Nanobody variants against a YlxR domain-containing protein

Target, a YlxR domain-containing protein from the Terrabacteria group: MKQKKIPLRKCIASQEMFPKKSLIRIVRTPDNEVLIDPTSKKSGRGAYLCAKEDYIDLAQKRKAIERALKVQVDPVLYDQLREYAKTVIHDE

Starting nanobody, numbered sequentially along the chain: QLQLVESGGGLVQAGGSMRLSCAASGSIEGYVMGWHRQAPGKQRELVAAIFLELTKYDDSVKGRFTISRDNTKNTVYLQMNSLKVEDTAVYYCARSSFFGIPPKYWGQGTQVTVSS

Structure prediction before any mutation:
Amino acid sequence: MKQKKIPLRKCIASQEMFPKKSLIRIVRTPDNEVLIDPTSKKSGRGAYLCAKEDYIDLAQKRKAIERALKVQVDPVLYDQLREYAKTVIHDE
Amino acid sequence: QLQLVESGGGLVQAGGSMRLSCAASGSIEGYVMGWHRQAPGKQRELVAAIFLELTKYDDSVKGRFTISRDNTKNTVYLQMNSLKVEDTAVYYCARSSFFGIPPKYWGQGTQVTVSS
């Protein structure tokens, strides 16, 4: 039996690969809502962003969520991402 | 479509406590759930909101009110302690995508009356 694989996903801000657990999924639902999806279970087009302030700042500067999801987003999304990222525990 | 049903309102004496519940017909996880209130002659105002582990409160209720949720029951709660006459209002449950975005879904409201 092979060892359990750690799934990796690309951060849309940095283009680096991270363990999925270190990322926040943002989803555009079929109803065209843009949501933070912490369980990765919501239906829709998803994008992953590292749960750290520097990466969220970079994503906002580059409009990375807007490009990845092909949608306009309110700046409050990035503010809420920064607040949520503070609650995410990273193994360092 | 999503339905939100508030319960637990009523008459309470100043200094008392009351707990409001909001049952949702669908998932609340990943959304901002909020309690708003509208006193007579005033506009509806945000009281408390919750998104995952994050909570926000109006300054007038900080330390007295606590918002919480149970995702398995799709239910949001508002625990109101040290109630004041000024807290008298219709209380509405609401769902929105993000803090600061007007809610798309509203309940019908539950009356809270605080008597002196």

All structures and outcomes here are computed predictions, and none has been checked by experiment.

Problem: With the starting nanobody as the template, what do L54K in CDR2 and S97P in CDR3 do?

Solution: Predicted binding is far weaker, and the design cannot be placed reliably on the target. Binder L54 rests against target E83, Y84 and T87, while binder S97 only grazes the surface. Lost hydrophobic packing or a loop constrained by proline could be responsible.

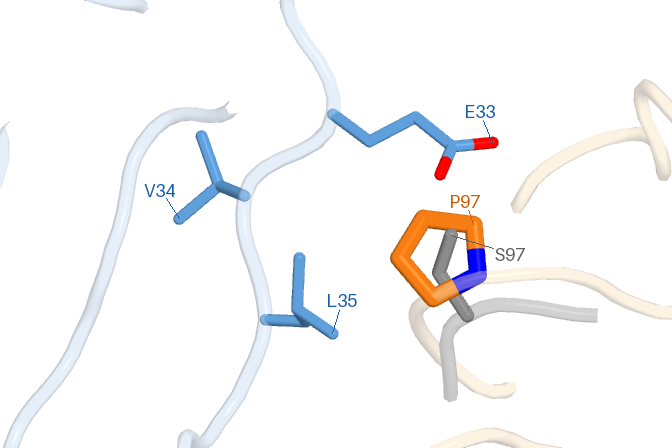
S97P near target E33, V34 and L35, with the old side chain gray, the new one orange and target residues blue. Throughout, dashed lines are the polar contacts of just the one model drawn; the description keeps to bonds found in a majority of the models.

Problem: How does the template respond to F98Y and I101L, both in CDR3?

Solution: The modelled interaction gets stronger, and this design becomes the template. Binder Y98 keeps the ring's contacts with target V76, L77 and Q80, and adds packing and a hydrogen bond at target V34, the bond going to its backbone. Either residue at binder position 101 touches target V76. Binder E53 also gains a hydrogen bond to target T87. Neither replacement can be credited alone.

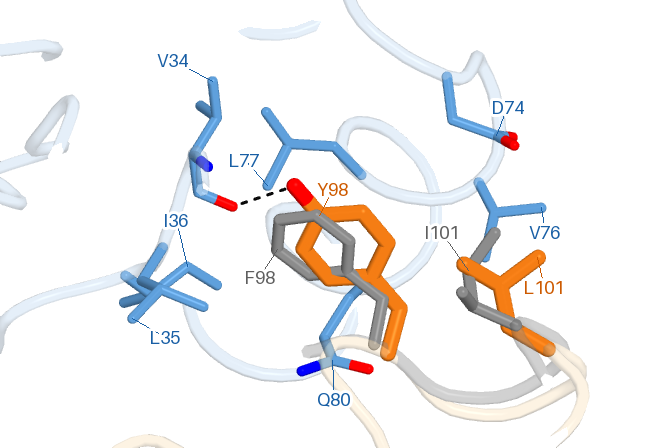
F98Y and I101L with target V34, V76, L77 and Q80.

Problem: What follows from F99Q in CDR3?

Solution: Predicted affinity is much lower. Binder F99 lies against target Q80 and hydrogen-bonds to it through its own backbone, whereas glutamine hardly reaches the target. The salt bridge from binder K56 to target E83 also disappears. The ring may help hold the loop in position.

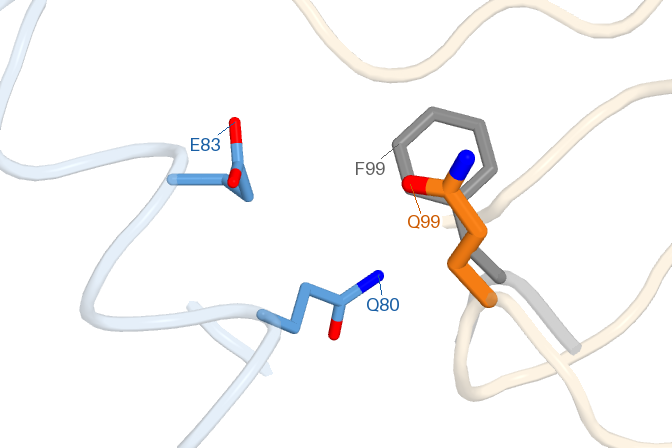
F99Q beside target Q80 and E83.

Problem: How does a design with V32E in CDR1 and F51R and L52Q in CDR2 fare?

Solution: It comes out far behind in the prediction, with no dependable binding arrangement. In the template, F51 sits among target I36, Q80 and Y84, binder L52 meets target P38 and Y84, and binder V32 makes little contact. Charged and polar groups probably suit this largely hydrophobic patch poorly, though the three effects cannot be separated.

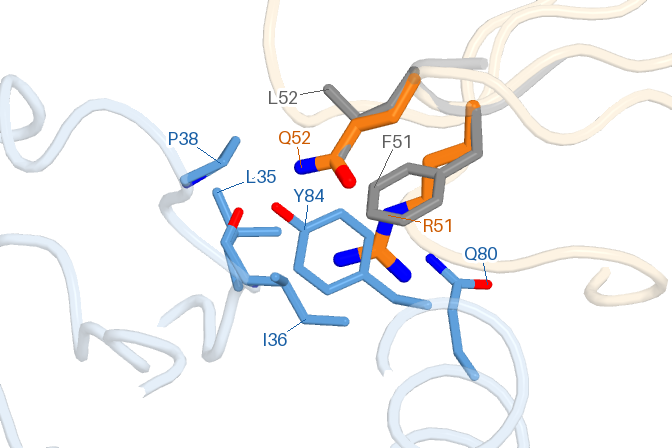
F51R and L52Q, overlaid on the template's pose, with target I36, P38, Q80 and Y84.

Problem: What happens when CDR2 receives L52G and L54H?

Solution: The modelled interaction gets much weaker, and the binder's placement becomes uncertain. The two leucines cover target P38, E83, Y84 and T87 between them. Glycine has no side chain and histidine is more polar, so the pair plausibly removes too much nonpolar surface.

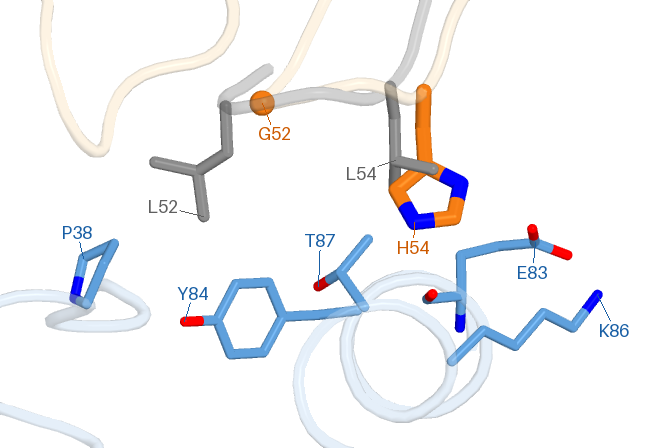
L52G and L54H near target P38, E83, Y84 and T87.

Problem: What is the effect of G30D with Y31F in CDR1?

Solution: Predicted binding is much weaker, and no trustworthy complex emerges. Binder Y31 touches target L35 and hydrogen-bonds to target E83's distant counterpart on the strand, E33; phenylalanine lacks the hydroxyl for such a bond. Binder G30 makes little contact, but aspartate there may be repelled by nearby target D37. Either replacement could be the cause.

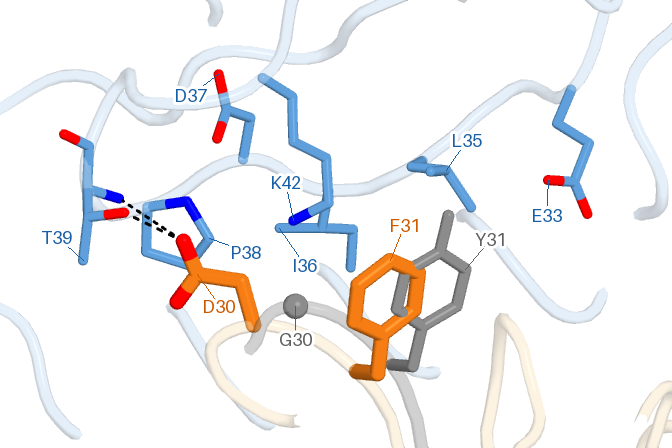
G30D and Y31F with target E33, L35, D37 and K42.

Problem: How does F99Y in CDR3 compare with the template?

Solution: It scores below the template. Tyrosine preserves both the packing and the backbone hydrogen bond with target Q80. Elsewhere, binder Y98 reaches target D74 and binder E53 stops leaning on target T87. These small shifts do not clearly explain the decline.

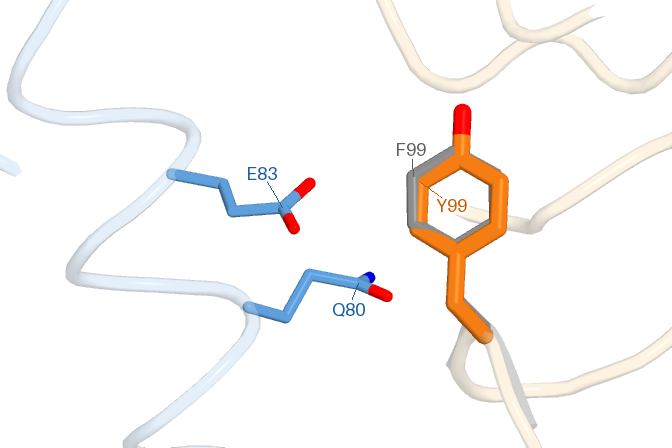
F99Y beside target Q80 and E83.

Problem: What does E29I in CDR1 do?

Solution: Predicted affinity is about the same, and the template stays. Binder residue 29 hydrogen-bonds to target K42 through its backbone, which isoleucine does too, so the side chain seems to matter little in this exchange.

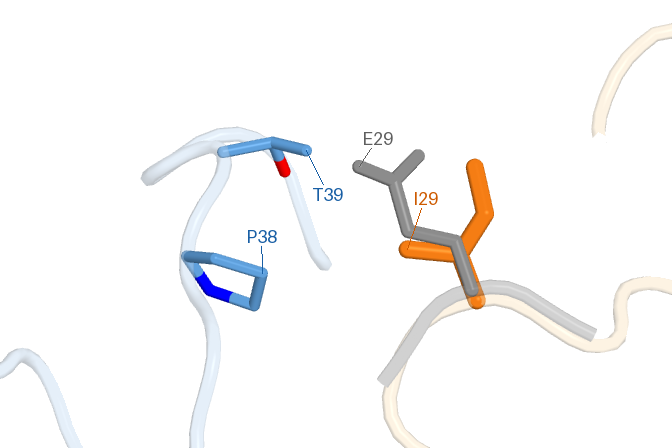
E29I near target P38 and T39.

Problem: What about E29H in CDR1 together with R95H in CDR3?

Solution: The design comes out behind in the prediction. The backbone bond to target K42 survives. Binder position 95 loses its faint contact with target E33, which forms a salt bridge with binder K104 instead. The contacts offer no clear reason for the result.

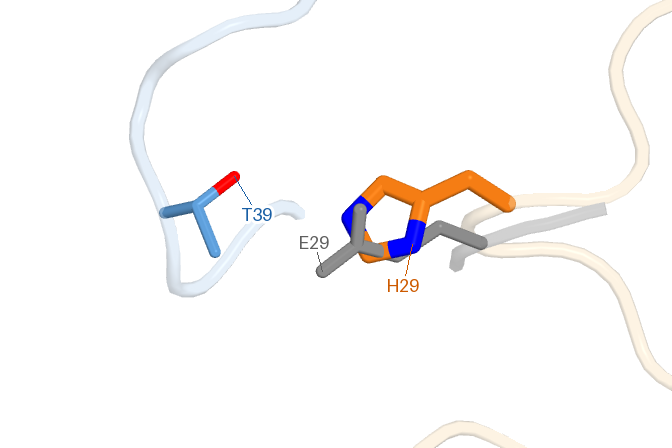
E29H beside target T39.

Problem: How does G30Y in CDR1 affect the prediction?

Solution: Predicted binding is stronger, making this design the template. Where glycine only brushes the surface, tyrosine lies along target loop residues D37, P38 and K42 and hydrogen-bonds to target T39. Filling this space apparently outweighs the loss of the backbone bond from binder E29 to target K42.

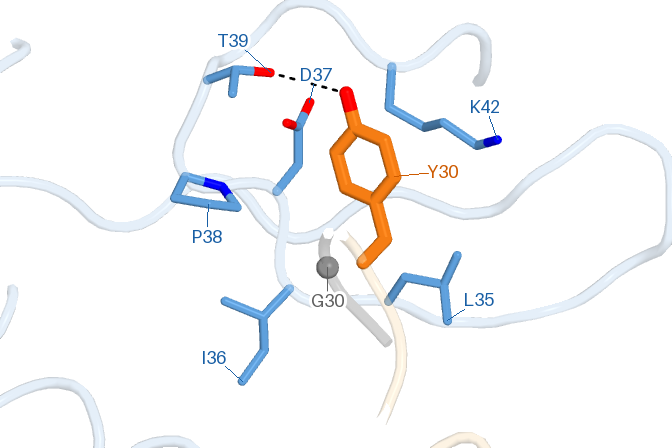
G30Y with target D37, P38, T39 and K42.

Problem: What results from L52E in CDR2?

Solution: The modelled interaction is essentially unchanged, so the template keeps L52. Glutamate meets target P38 and Y84 as leucine does, presumably through its methylene groups. This position evidently tolerates a negative charge.

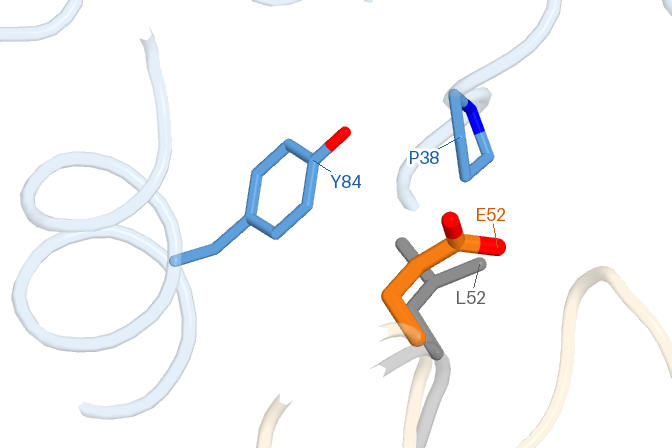
L52E beside target P38 and Y84.

Problem: Where does Y31L in CDR1 leave the design?

Solution: It scores far below the template. Leucine loses the hydrogen bond to target E33 and the packing against target E33 and L35. The binder shifts, and its Y30 lets go of target D37, T39 and K42. Binder R95 and S97 engage target E33 without making up the loss, suggesting that Y31 helps orient the whole nanobody.

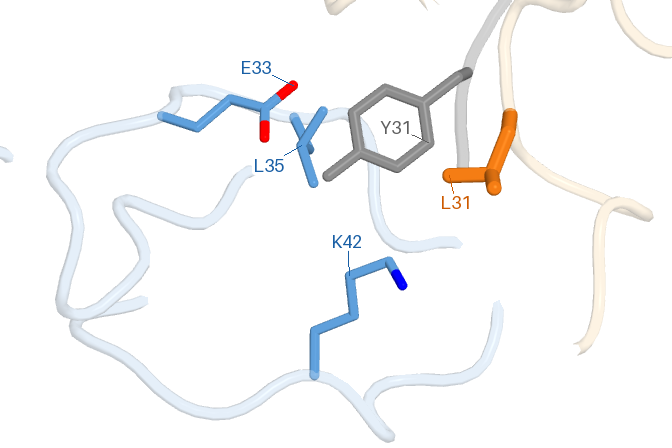
Y31L with target E33, L35 and K42.

Problem: What does L52V in CDR2 change?

Solution: Predicted affinity is higher, and the replacement enters the template. Valine retains the contacts with target P38 and Y84. Binder Y30 now nestles against target T39, while binder Y98 loses contact with target Q80. A shorter side chain may let neighbouring residues settle, but the contacts leave this open.

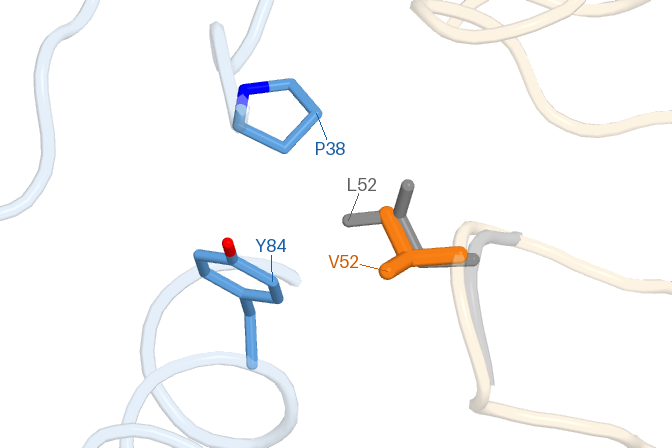
L52V beside target P38 and Y84.

Problem: How does Y30D in CDR1 fare?

Solution: The modelled interaction gets weaker. Aspartate still touches target D37 and K42 but no longer covers target P38 and T39. It also puts a negative charge close to target D37, so repulsion and reduced coverage probably both contribute.

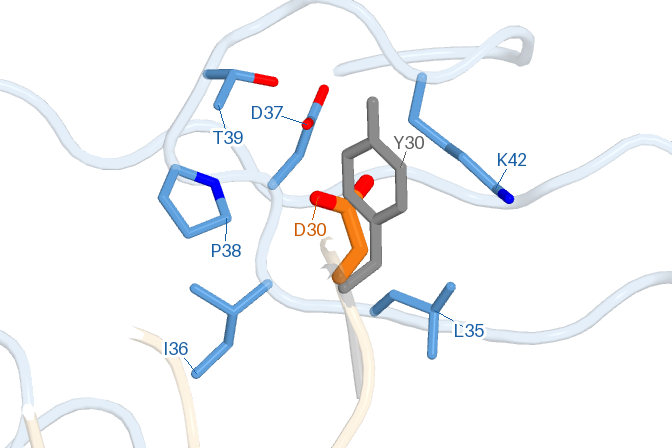
Y30D with target D37, P38, T39 and K42.

Problem: What comes of combining V52A in CDR2 with S97Q and Y98F in CDR3?

Solution: The design comes out ahead in the prediction and becomes the template. Binder F98 gives up tyrosine's hydrogen bond to the backbone of target V34, keeps target V76 and L77, and regains target Q80. Binder Q97, longer than the loosely engaged serine, now supplies a bond to that backbone. Binder A52 touches only target Y84, while binder F51 extends to target P38. Neighbours appear to trade roles, and no single replacement can take the credit.

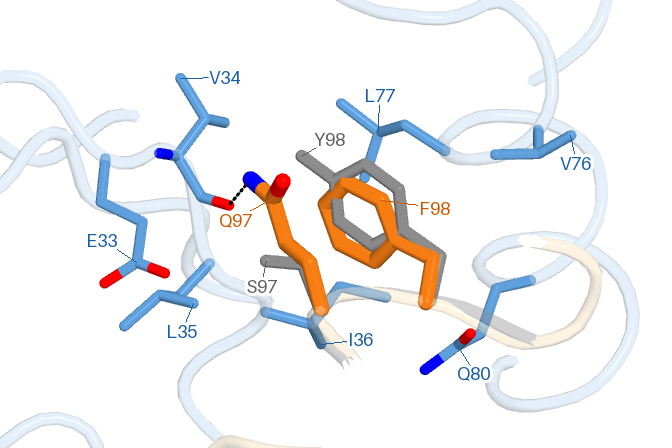
S97Q and Y98F with target V34, V76, L77 and Q80.

Problem: What is the outcome of L54I in CDR2?

Solution: The design scores about level with the template, which is retained. Isoleucine holds on to target E83 and Y84 but loses target T87. A similarly sized aliphatic side chain seems sufficient against this helix.

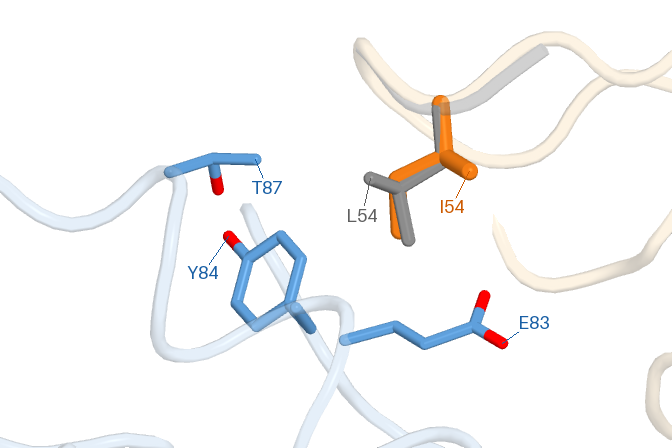
L54I beside target E83, Y84 and T87.

Problem: How do E29S in CDR1 and E53H and L54W in CDR2 act together?

Solution: Predicted binding is far weaker. Binder S29 loses glutamate's contact with target T39, while binder H53 comes to rest on target T87. Of leucine's three partners, tryptophan keeps only target E83. That residue's salt bridge with binder K56 breaks, and binder F99 no longer lies against target Q80. Tryptophan may be too bulky here, although it is not tested alone.

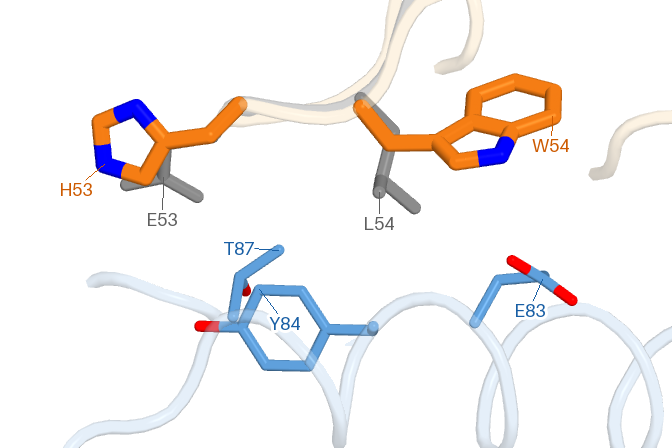
E53H and L54W with target E83, Y84 and T87.

Problem: What do F51L and E53H, both in CDR2, do to the template?

Solution: Predicted affinity is far lower. Binder F51 spans target I36, P38, Q80 and Y84, but leucine reaches only Q80, and binder E29 and Y30 lose their packing against target T39. Binder position 53 stays marginal with either residue, so the missing ring is the likelier, though unproven, cause.

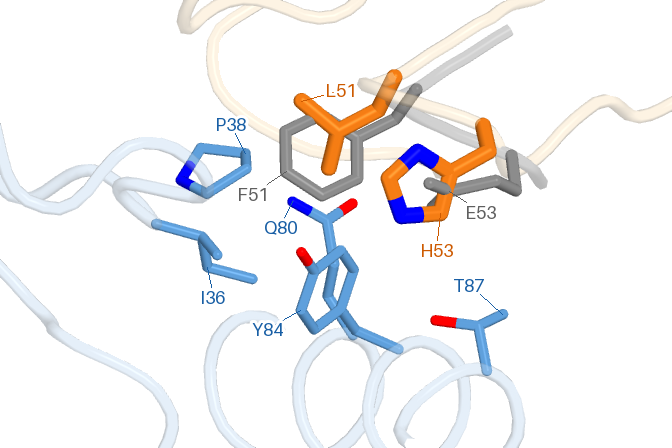
F51L and E53H with target I36, P38, Q80, Y84 and T87.

Problem: How does a design carrying Q97R and F99N in CDR3 compare?

Solution: It comes out behind in the prediction. Arginine keeps the bond to the backbone of target V34 and adds contacts with target E33 and L35. Asparagine keeps its own backbone bond to target Q80 but loses the ring's packing, and binder K56 parts from target E83. The resemblance to F99Q points toward position 99 without clearing arginine.

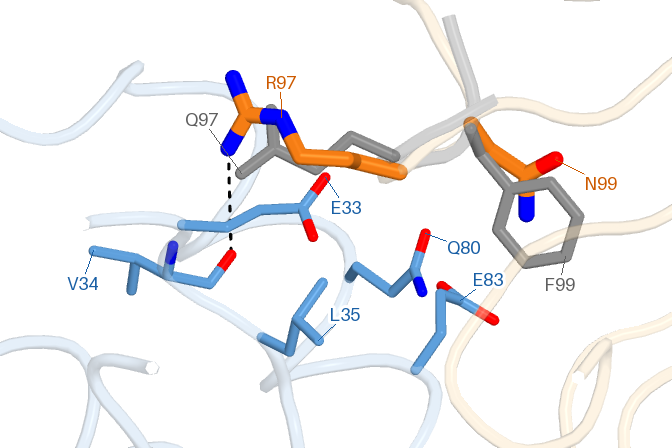
Q97R and F99N with target E33, V34, L35, Q80 and E83.

The best design overall carries G30Y, L52A, S97Q and I101L, with position 98 back at phenylalanine. Its predicted binding is far stronger than the starting nanobody's, and its interface is modelled with confidence.

Final sequence: QLQLVESGGGLVQAGGSMRLSCAASGSIEYYVMGWHRQAPGKQRELVAAIFAELTKYDDSVKGRFTISRDNTKNTVYLQMNSLKVEDTAVYYCARSQFFGLPPKYWGQGTQVTVSS

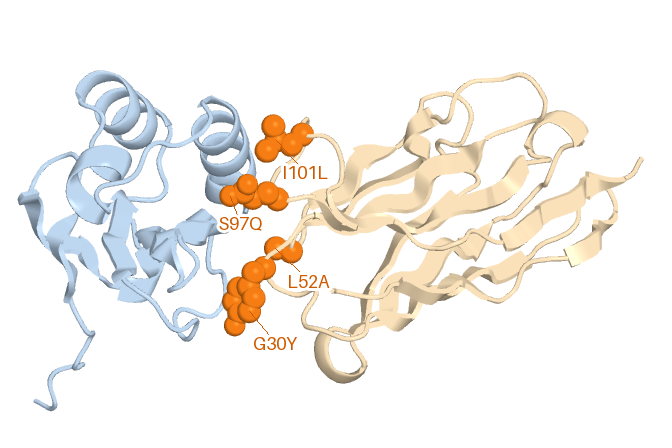
The final complex, with the target pale blue, the binder pale orange and side chains that differ from the start as orange spheres.

Against this target, the predictions favor an interface carried by aromatic residues. Binder Y30 covers the target loop around D37 to K42, and binder Y31 holds target strand residues E33 and L35. Binder F51 bridges target I36, P38, Q80 and Y84, while binder F98 and F99, alongside L101, cover the target helix at V76, L77 and Q80.

Around these, the predictions favor a small hydrophobic residue at binder position 52, leucine or isoleucine at 54, lysine at 56 to pair with target E83, and a CDR3 side chain such as Q97 that can hydrogen-bond to the backbone of target V34. They disfavor an acidic residue next to target D37, leucine at binder position 31, and glutamine or even tyrosine at 99. Combined replacements also suggest, less directly, avoiding loss of the ring at binder position 51 and charged, polar or very bulky residues at 54.